Student: The target is an AB hydrolase-1 domain-containing protein from Hypocreomycetidae, with this sequence: MAGFNALLLITGAWHVHDHYYKLIHELESHGIKVICERLPTNNNAVPPNKTIQDDIDFIKGLPSKEVAAGTHFTVIAHSWGGMLASAALASFAVSPESKEGGVTDMIFVAAFVPSENDSLTGLFGGKLPPALVPQSDGTLVPTDPIQLFYHDLPEEEAQWAKSTTVAHGTDVQCAPINCQKVAWRVVPLSYTICEEDQGLLSFLQEGMIEKVEEQGVIVQKYRLPSSHSPFLSIPQKLASIVLEIANSR

The starting binder is a nanobody: EVQLVESGGGLVQPGGSLRLSCAASGRTSGIAAMAWYRQAPGKGRELVAGIYNDGSTLYADSVKGRFTISRDNAKNTLYLQMNSLRPEDTAVYYCVAYVNDVGDDVLSSGFVTEYWGQGTLVTVSS

In silico complex, binder last:
């Protein structure tokens, strides 16, 4: 598979492909095909009308044609996307030497790292964080998206990123993934710790990595001096990490 | 605001023990978690151990079985008992408090401010 560079980018909650335009551009300038699609639960429906299972099924479907053709993927999962990559991709695990298509690496960026029956809320004691406020229309709303996600961006860009976010359902974030095996048990995992993250504190990122390593899984760790959103604030540094990992196979 | 004062660092031989303390003062009612980080010369800061308000803990692999984190809630004091010390444990050790600015004691939101102490040096001399 020399010369093949395909990436699957799984967005966070409230985020759509447009938020990742700088990272995608940087990766594509290196000849890499990037697949980044809007998750079903990020369809901006009010009331929300898609479930975590819709997202999981969607992620399983995205690489299927290329995988059947023998394509190897690196998966980038941002934030909420870690729940989905973990739930969806174990059956796609392949070694880099295999002729069969599949997923050879996962790169989590400020991402949740669930066990098989976890929900996002269950990772944190079963409660929604105070910064996320359930609405009567079923949506879950961040109280200050700029502070949480975009505090290291210029003001105009932070306002654009905030205005580009979409509705997301409370029930989606409270729902468990309920899979037979999480992908990080069988797919090599790298984790990029966003050291200034206010949406998912670096201390919580560290704790999830330790939980994985306690189970004998080796996690390759990288650190960025960024908010939750290095794909906007320091996209070239994030792209360099992605290229290093993708080229090491 | 929370102020953190570490103590208990020093020079110790390999195999020895030290107990670090971190006294928290100020608006301590919003502390949702506390942790110890360390920084060896020429390296980045790394998590050593953490403790949540419900008493649950986490440890870096390099210190499991040797270090114990604990907290005296009445005194708002964080401790790190370091046993079986090795030369690679040599570092400046920092106390960190995660304070929920909205008064909630659950560490899960971006309304949390990190307060760092000035650090205390631990040297393990071979």
């Amino acid at each position: 598979m020399a010369g093949f560079n395909a990436l699957l980018l799984i967005t966070g909650a409230w985020h759509v492909h447009d938020h990742y335009y700088k990272l995608i551009h940087e990766l594509e300038s290196h000849g890499i095909k990037v697949i980044c699609e809007r998750l079903p639960t990020n369809n901006n429906a009010v009331p929300p009308n898609k479930t975590i299972q819709d997202d999981i099924d969607f992620i399983k479907g995205l690489p299927s044609k290329e995988v059947a053709a023998g394509t190897h993927f690196t998966v980038i999962a941002h934030s909420w996307g870690g729940m989905l990559a973990s739930a969806a991709l174990a059956s796609f695990a392949v070694s880099p030497e295999s002729k069969e298509g599949g997923v050879t690496d996962m790169i989590f960026v400020a991402a949740f790292v669930p066990s098989e029956n976890d929900s996002l809320t269950g990772l944190f004691g079963g409660k929604l964080p105070p910064a996320l406020v359930p609405q009567s229309d079923g949506t879950l709303v961040p109280t200050d998206p700029i502070q949480l996600f975009y505090h290291d961006l210029p003001e105009e860009e932070a306002q654009w990123a905030k205005s580009t976010t979409v509705a997301h359902g409370t029930d989606v974030q409270c729902a468990p993934i309920n899979c037979q095996k999480v992908a990080w048990r069988v797919v090599p995992l790298s984790y990029t710790i966003c050291e200034e993250d206010q949406g998912l504190l670096s201390f919580l990122q560290e704790g999830m990595i330790e939980k994985v390593e306690e189970q004998g899984v080796i996690v390759q760790k990288y650190r960025l001096p960024s908010s939750h959103s290095p794909f906007l604030s320091i996209p070239q540094k994030l792209a360099s990490i992605v290229l290093e990992i993708a080229n090491s196979r | 605001e929370v102020q953190l004062v570490e103590s208990g660092g020093g020079l110790v031989q390999p195999g020895g023990s030290l107990r670090l303390s971190c006294a928290a003062s100020g608006r301590t009612s919003g502390i949702a978690a506390m942790a110890w980080y360390r920084q060896a010369p020429g390296k980045g800061r790394e998590l050593v151990a953490g403790i949540y308000n419900d008493g649950s803990t986490l440890y870096a692999d390099s210190v499991k079985g040797r270090f114990t984190i604990s907290r005296d809630n009445a005194k708002n004091t964080l401790y790190l008992q370091m046993n079986s010390l090795r030369p690679e444990d040599t570092a400046v050790y920092y106390c960190v408090a995660y304070v929920n600015d909205v008064g909630d004691d659950v560490l899960s939101s971006g309304f949390v401010t990190e307060y760092w102490g000035q650090g205390t040096l631990v040297t393990v001399s071979s």

Where do they meet?

Tutor: Every structure and binding effect here is a computed prediction, not a measurement. Numbering runs sequentially along each chain, with no antibody scheme.

The site includes a target helix bearing Phe203, Leu204, Glu206 and Glu210, and loops around Pro129 and Gly199. The binder's Ala33, Ala35, Leu47, Tyr52, Leu58, Tyr98 and Leu107 gather around Phe203, while its CDR3 loop also reaches the target's Pro129, Pro130 and Ala131. Each swap is compared with the working design, the best so far.

Student: True or false: Asn100Val would impair recognition of the target.

Tutor: Asn100, in CDR3, only grazes the target's Pro130. True, predicted recognition is far worse. The variant has no reliable pose, and so faint a contact doesn't explain the loss. Perhaps asparagine's polar amide helps shape the loop.

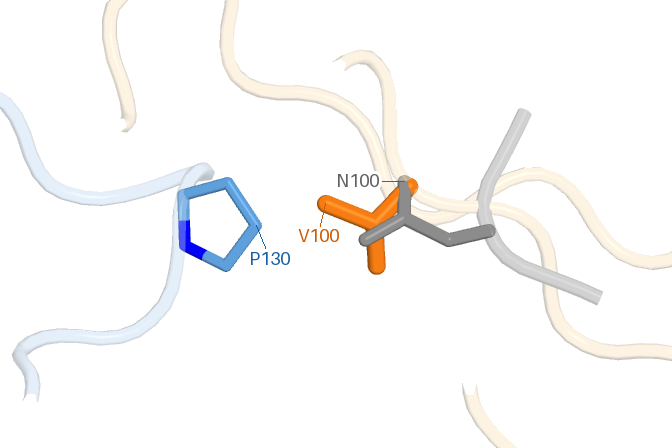
Asn100Val beside the target's Pro130, with the old side chain gray, the new one orange and target residues blue. Here and below, any dashes link polar atoms that lie close in one sampled model; only those that persist from model to model count as bonds in the text.

Student: What is the net effect of Leu58Tyr?

Tutor: Leu58, in CDR2, rests against the target's Phe203 and Glu210. A large net loss in binding is predicted. The binder can't be placed with confidence, but a tyrosine ring may be too bulky this close to the helix.

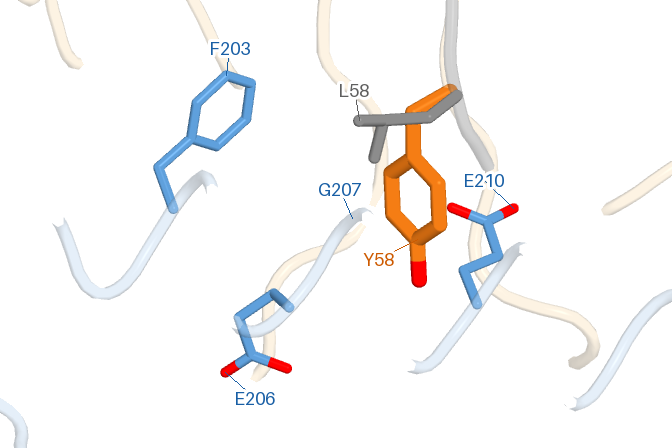
Leu58Tyr laid onto the earlier pose, with the target's Phe203, Glu206, Gly207 and Glu210.

Student: Give me a call on Tyr98Leu: keep, cut or indifferent?

Tutor: Tyr98, in CDR3, lies against the target's Phe203. Cut; modelled binding worsens. No dependable pose emerges. Leucine is hydrophobic too, so the missing ingredient may be tyrosine's reach or its flat ring.

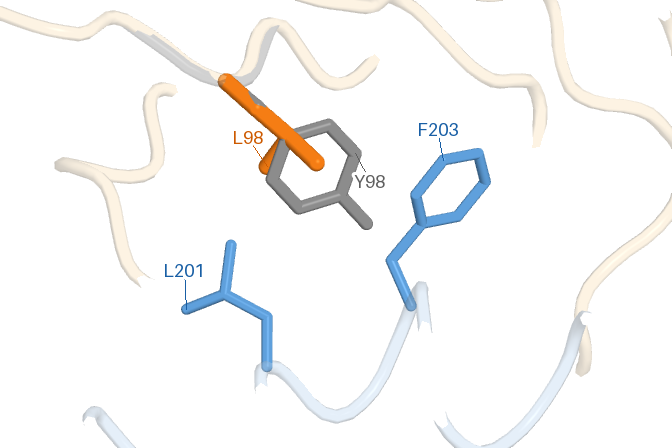
Tyr98Leu laid onto the earlier pose, with the target's Leu201 and Phe203.

Student: Tyr59Leu: keep or toss?

Tutor: Tyr59, in CDR2, just brushes the target's Glu210. Either; predicted binding is about the same, so the working design retains tyrosine. Leucine brushes Glu210 as well, and elsewhere the binder's Ser108 loses contact with the target's Phe124. Position 59 probably adds little to the interface.

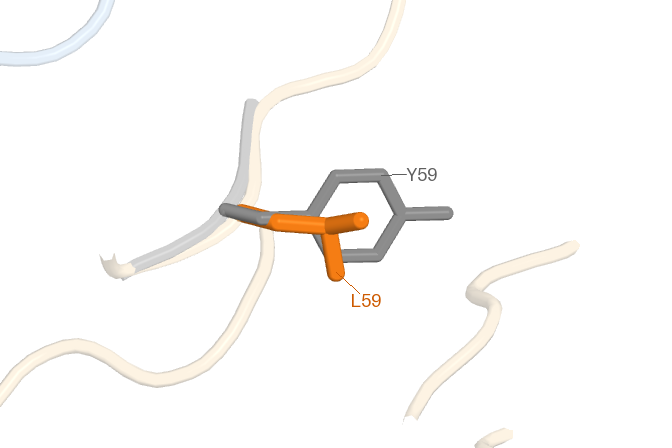
Tyr59Leu with the old binder laid onto the new pose, and no target residue near enough to draw.

Student: Is Gly50Lys worth synthesizing if I want tighter binding?

Tutor: Gly50, in CDR2, makes only glancing contact with the target's Phe203. No, it is expected to bind far worse. Its placement is uncertain. Having no side chain, glycine likely leaves room for the target's ring, which a long, charged lysine would crowd.

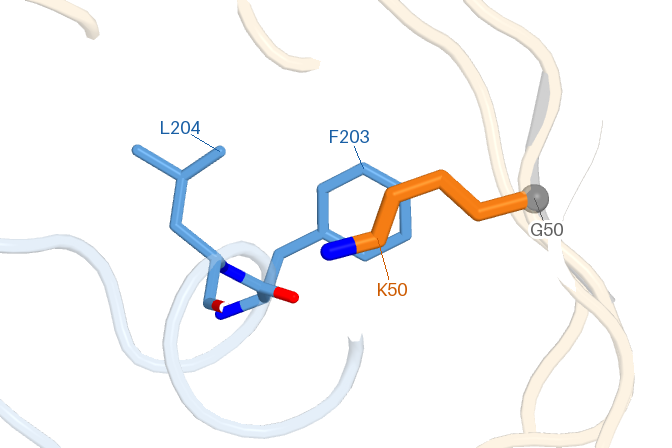
Gly50Lys laid onto the earlier pose, with the target's Phe203 and Leu204.

Student: Leu58Arg would impair recognition. True or false?

Tutor: This is the leucine that meets the target's Phe203 and Glu210. True, computed recognition falls sharply. Arginine could in principle pair with Glu210, but no trustworthy pose supports that. Since tyrosine also loses, the position seems to suit a compact, nonpolar side chain.

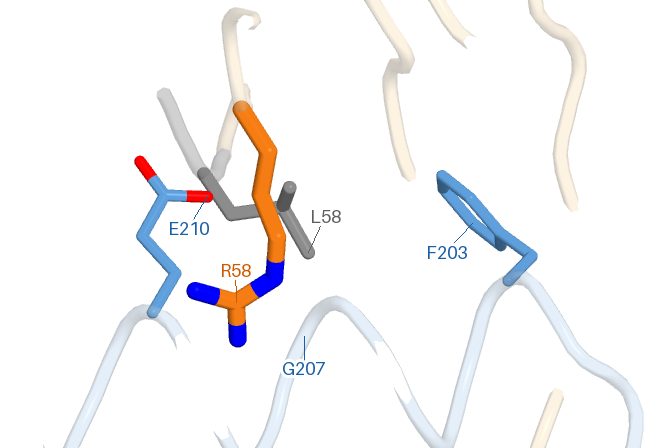
Leu58Arg with the target's Phe203, Gly207 and Glu210.

Student: What does Tyr52Ile do to binding, on balance?

Tutor: Tyr52, in CDR2, presses against the target's Phe203. The prediction is a net loss. The new contacts are unresolved, though a shorter, branched side chain plausibly covers Phe203 less well than a ring does.

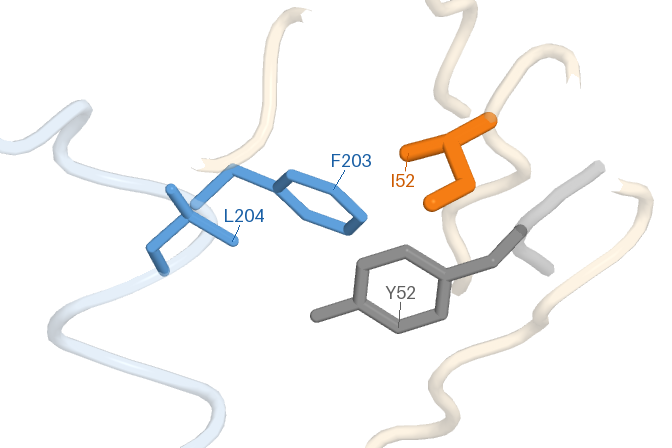
Tyr52Ile with the target's Phe203 and Leu204.

Student: Your call on Phe111Lys: keep, cut or indifferent?

Tutor: Phe111, in CDR3, sits against the target's Ala131 and Gln147. Cut; predicted binding weakens. There is no firm pose to inspect. Lysine trades a broad nonpolar face for a flexible, charged chain, which probably fits this patch poorly.

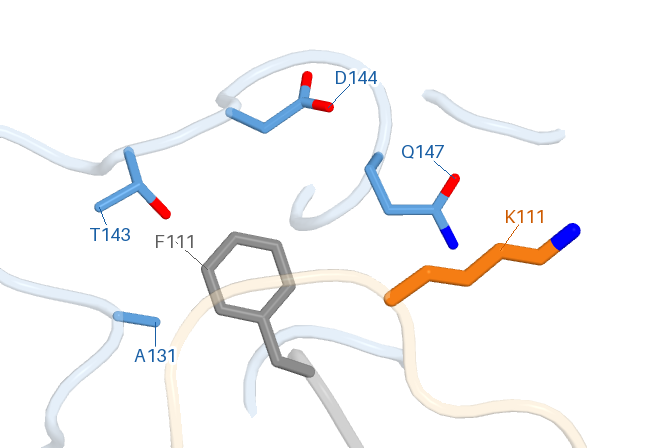
Phe111Lys with the target's Ala131, Thr143, Asp144 and Gln147.

Student: Keep or toss Tyr98Pro?

Tutor: The working design still has Tyr98 against the target's Phe203. Toss; computed binding worsens. The model settles on no clear arrangement. Proline removes the aromatic ring and restricts the backbone, and either could matter.

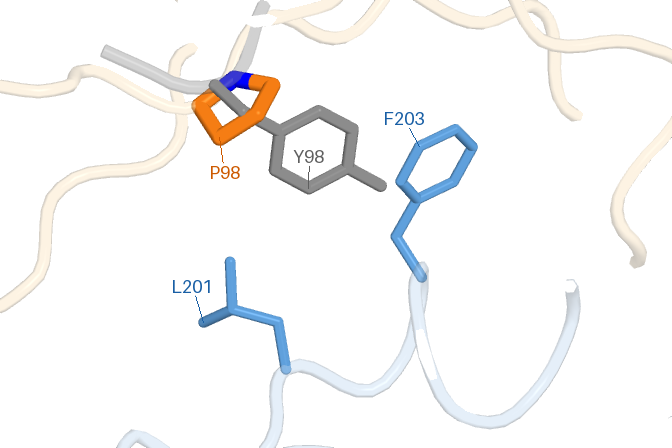
Tyr98Pro laid onto the earlier pose, with the target's Leu201 and Phe203.

Student: Would Phe111Arg be worth making for tighter binding?

Tutor: It replaces the ring touching the target's Ala131 and Gln147. No, it is predicted to bind worse. Its pose is unreliable too. Both positively charged replacements lose, which suggests a need for the ring or a dislike of the charge, without separating the two.

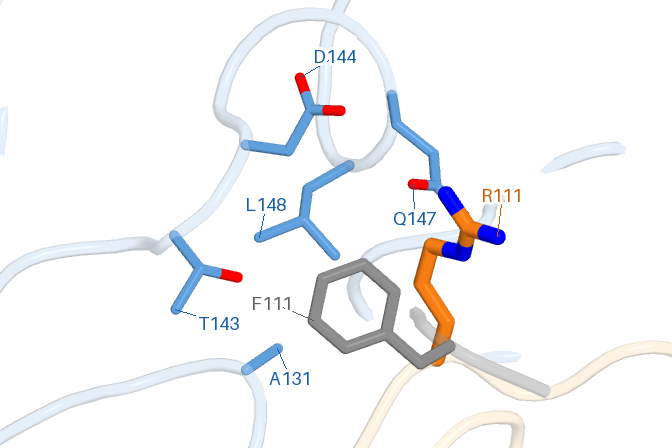
Phe111Arg laid onto the earlier pose, with the target's Ala131, Thr143, Asp144, Gln147 and Leu148.

Student: True or false: Tyr98Val would impair recognition.

Tutor: Again, the contact at stake is with the target's Phe203. True, modelled recognition is impaired. No convincing pose results. Leucine, proline and valine all fall short here, so a smaller nonpolar side chain apparently can't stand in for tyrosine.

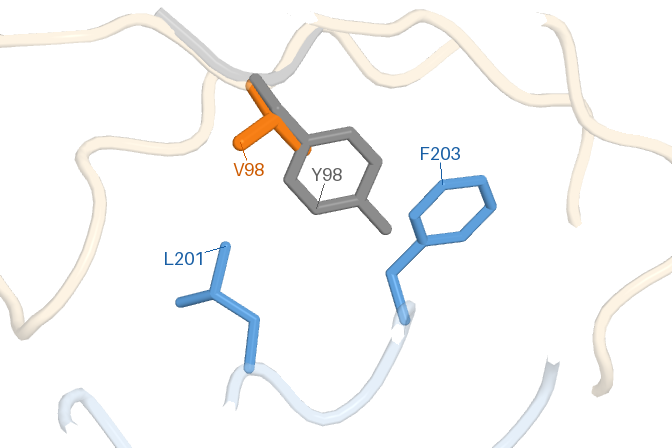
Tyr98Val laid onto the earlier pose, with the target's Leu201 and Phe203.

Student: What is the net effect of Ser108His?

Tutor: Ser108, in CDR3, touches the target's Phe124 and Pro129. A net gain in binding is predicted, and this becomes the working design. His108 lies against the target's Pro129 and Pro130. Aromatic rings often stack well on prolines, which may account for the gain.

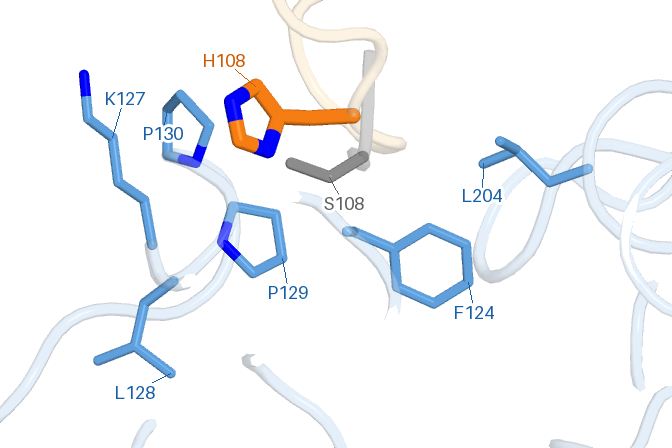
Ser108His with the target's Phe124, Lys127, Leu128, Pro129, Pro130 and Leu204.

Student: And Ser109Phe: keep, cut or indifferent?

Tutor: In the working design, Ser109 of CDR3 touches the target's Gly199 and hydrogen-bonds to its backbone. Keep; predicted binding improves greatly, and the swap is carried forward with His108.

Phe109 gives up that side-chain bond but nestles among the target's Phe112, Phe124, Pro129, Leu132, Leu148, Phe149, Gly199 and Leu200. Elsewhere, the binder's Gly110 gains a backbone-to-backbone hydrogen bond with Gly199, its Tyr98 reaches the target's Leu201, and its Val106 meets Phe124. The likely reason is that the ring fills a hydrophobic pocket too large for serine, perhaps seating the rest of the loop better as well.

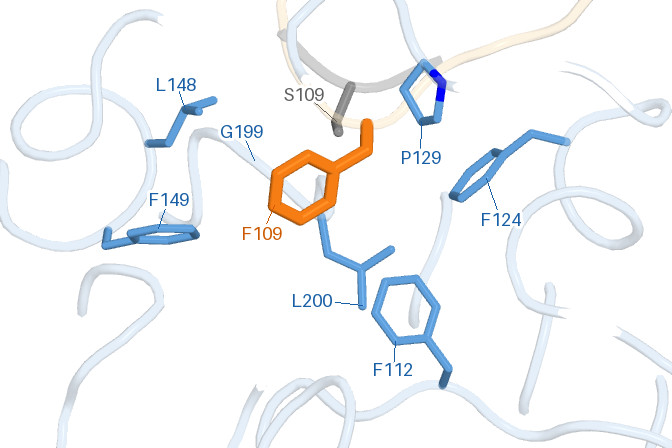
Ser109Phe with the target's Phe112, Phe124, Pro129, Leu148, Phe149, Gly199 and Leu200.

Student: Val102Asp: keep or toss?

Tutor: Val102, in CDR3, leans on the target's Pro130. Keep; modelled binding improves, and the swap joins the working design. Asp102 still touches Pro130, while the binder's Tyr52 gains a hydrogen bond to the backbone of the target's Phe203. The local contact doesn't explain the gain, so the effect may be indirect.

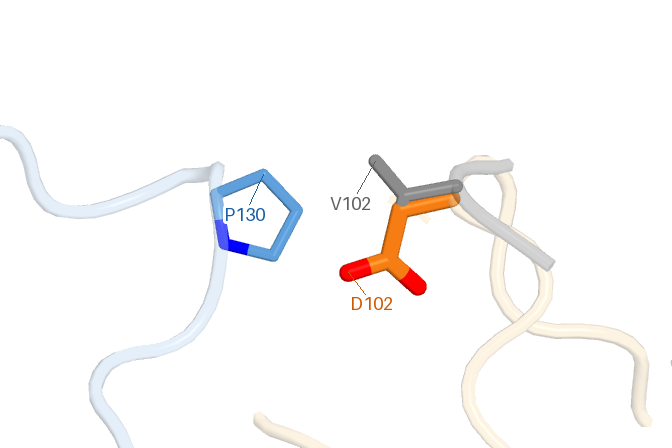
Val102Asp beside the target's Pro130.

Student: Which design ranks highest overall?

Tutor: The one carrying Ser108His, Ser109Phe and Val102Asp. It is predicted to bind far better than the start, and its interface is modelled with confidence: EVQLVESGGGLVQPGGSLRLSCAASGRTSGIAAMAWYRQAPGKGRELVAGIYNDGSTLYADSVKGRFTISRDNAKNTLYLQMNSLRPEDTAVYYCVAYVNDDGDDVLHFGFVTEYWGQGTLVTVSS

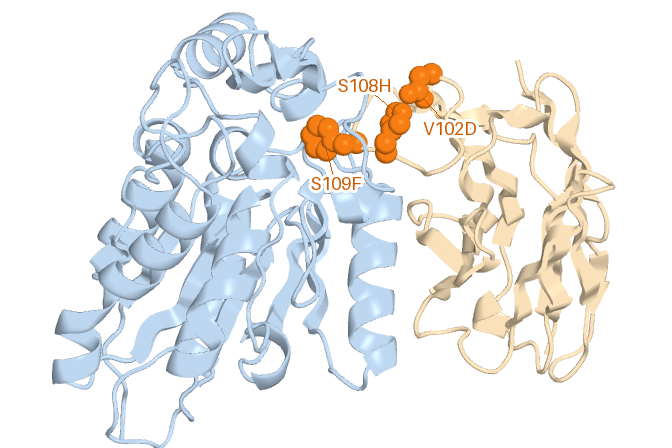
The whole final complex, target pale blue and binder pale orange, with side chains that differ from the start as orange spheres.

Student: So what does this target want from a binder?

Tutor: The predictions favor a snug, largely nonpolar cradle for the target's Phe203. On the binder, that means tyrosine rings at 52 and 98, a compact leucine at 58 and room left by Gly50.

In CDR3, they favor a large hydrophobic ring at 109 for the pocket around the target's Leu132, Leu148 and Phe149. They also favor histidine at 108 against the paired prolines, phenylalanine at 111 and aspartate at 102. The final model adds salt bridges from the binder's Asp104 to the target's Lys127 and from its Asp61 to Lys221, while its Lys64 pairs with Glu210 and Glu213, though no swap tests these.

The predictions argue against smaller aliphatic residues at 52 or 98, tyrosine or arginine at 58, lysine at 50, positive charge at 111 and valine at 100. They also warn against assuming that a faint contact is free to change: position 59 tolerates its swap, but 50 and 100 do not.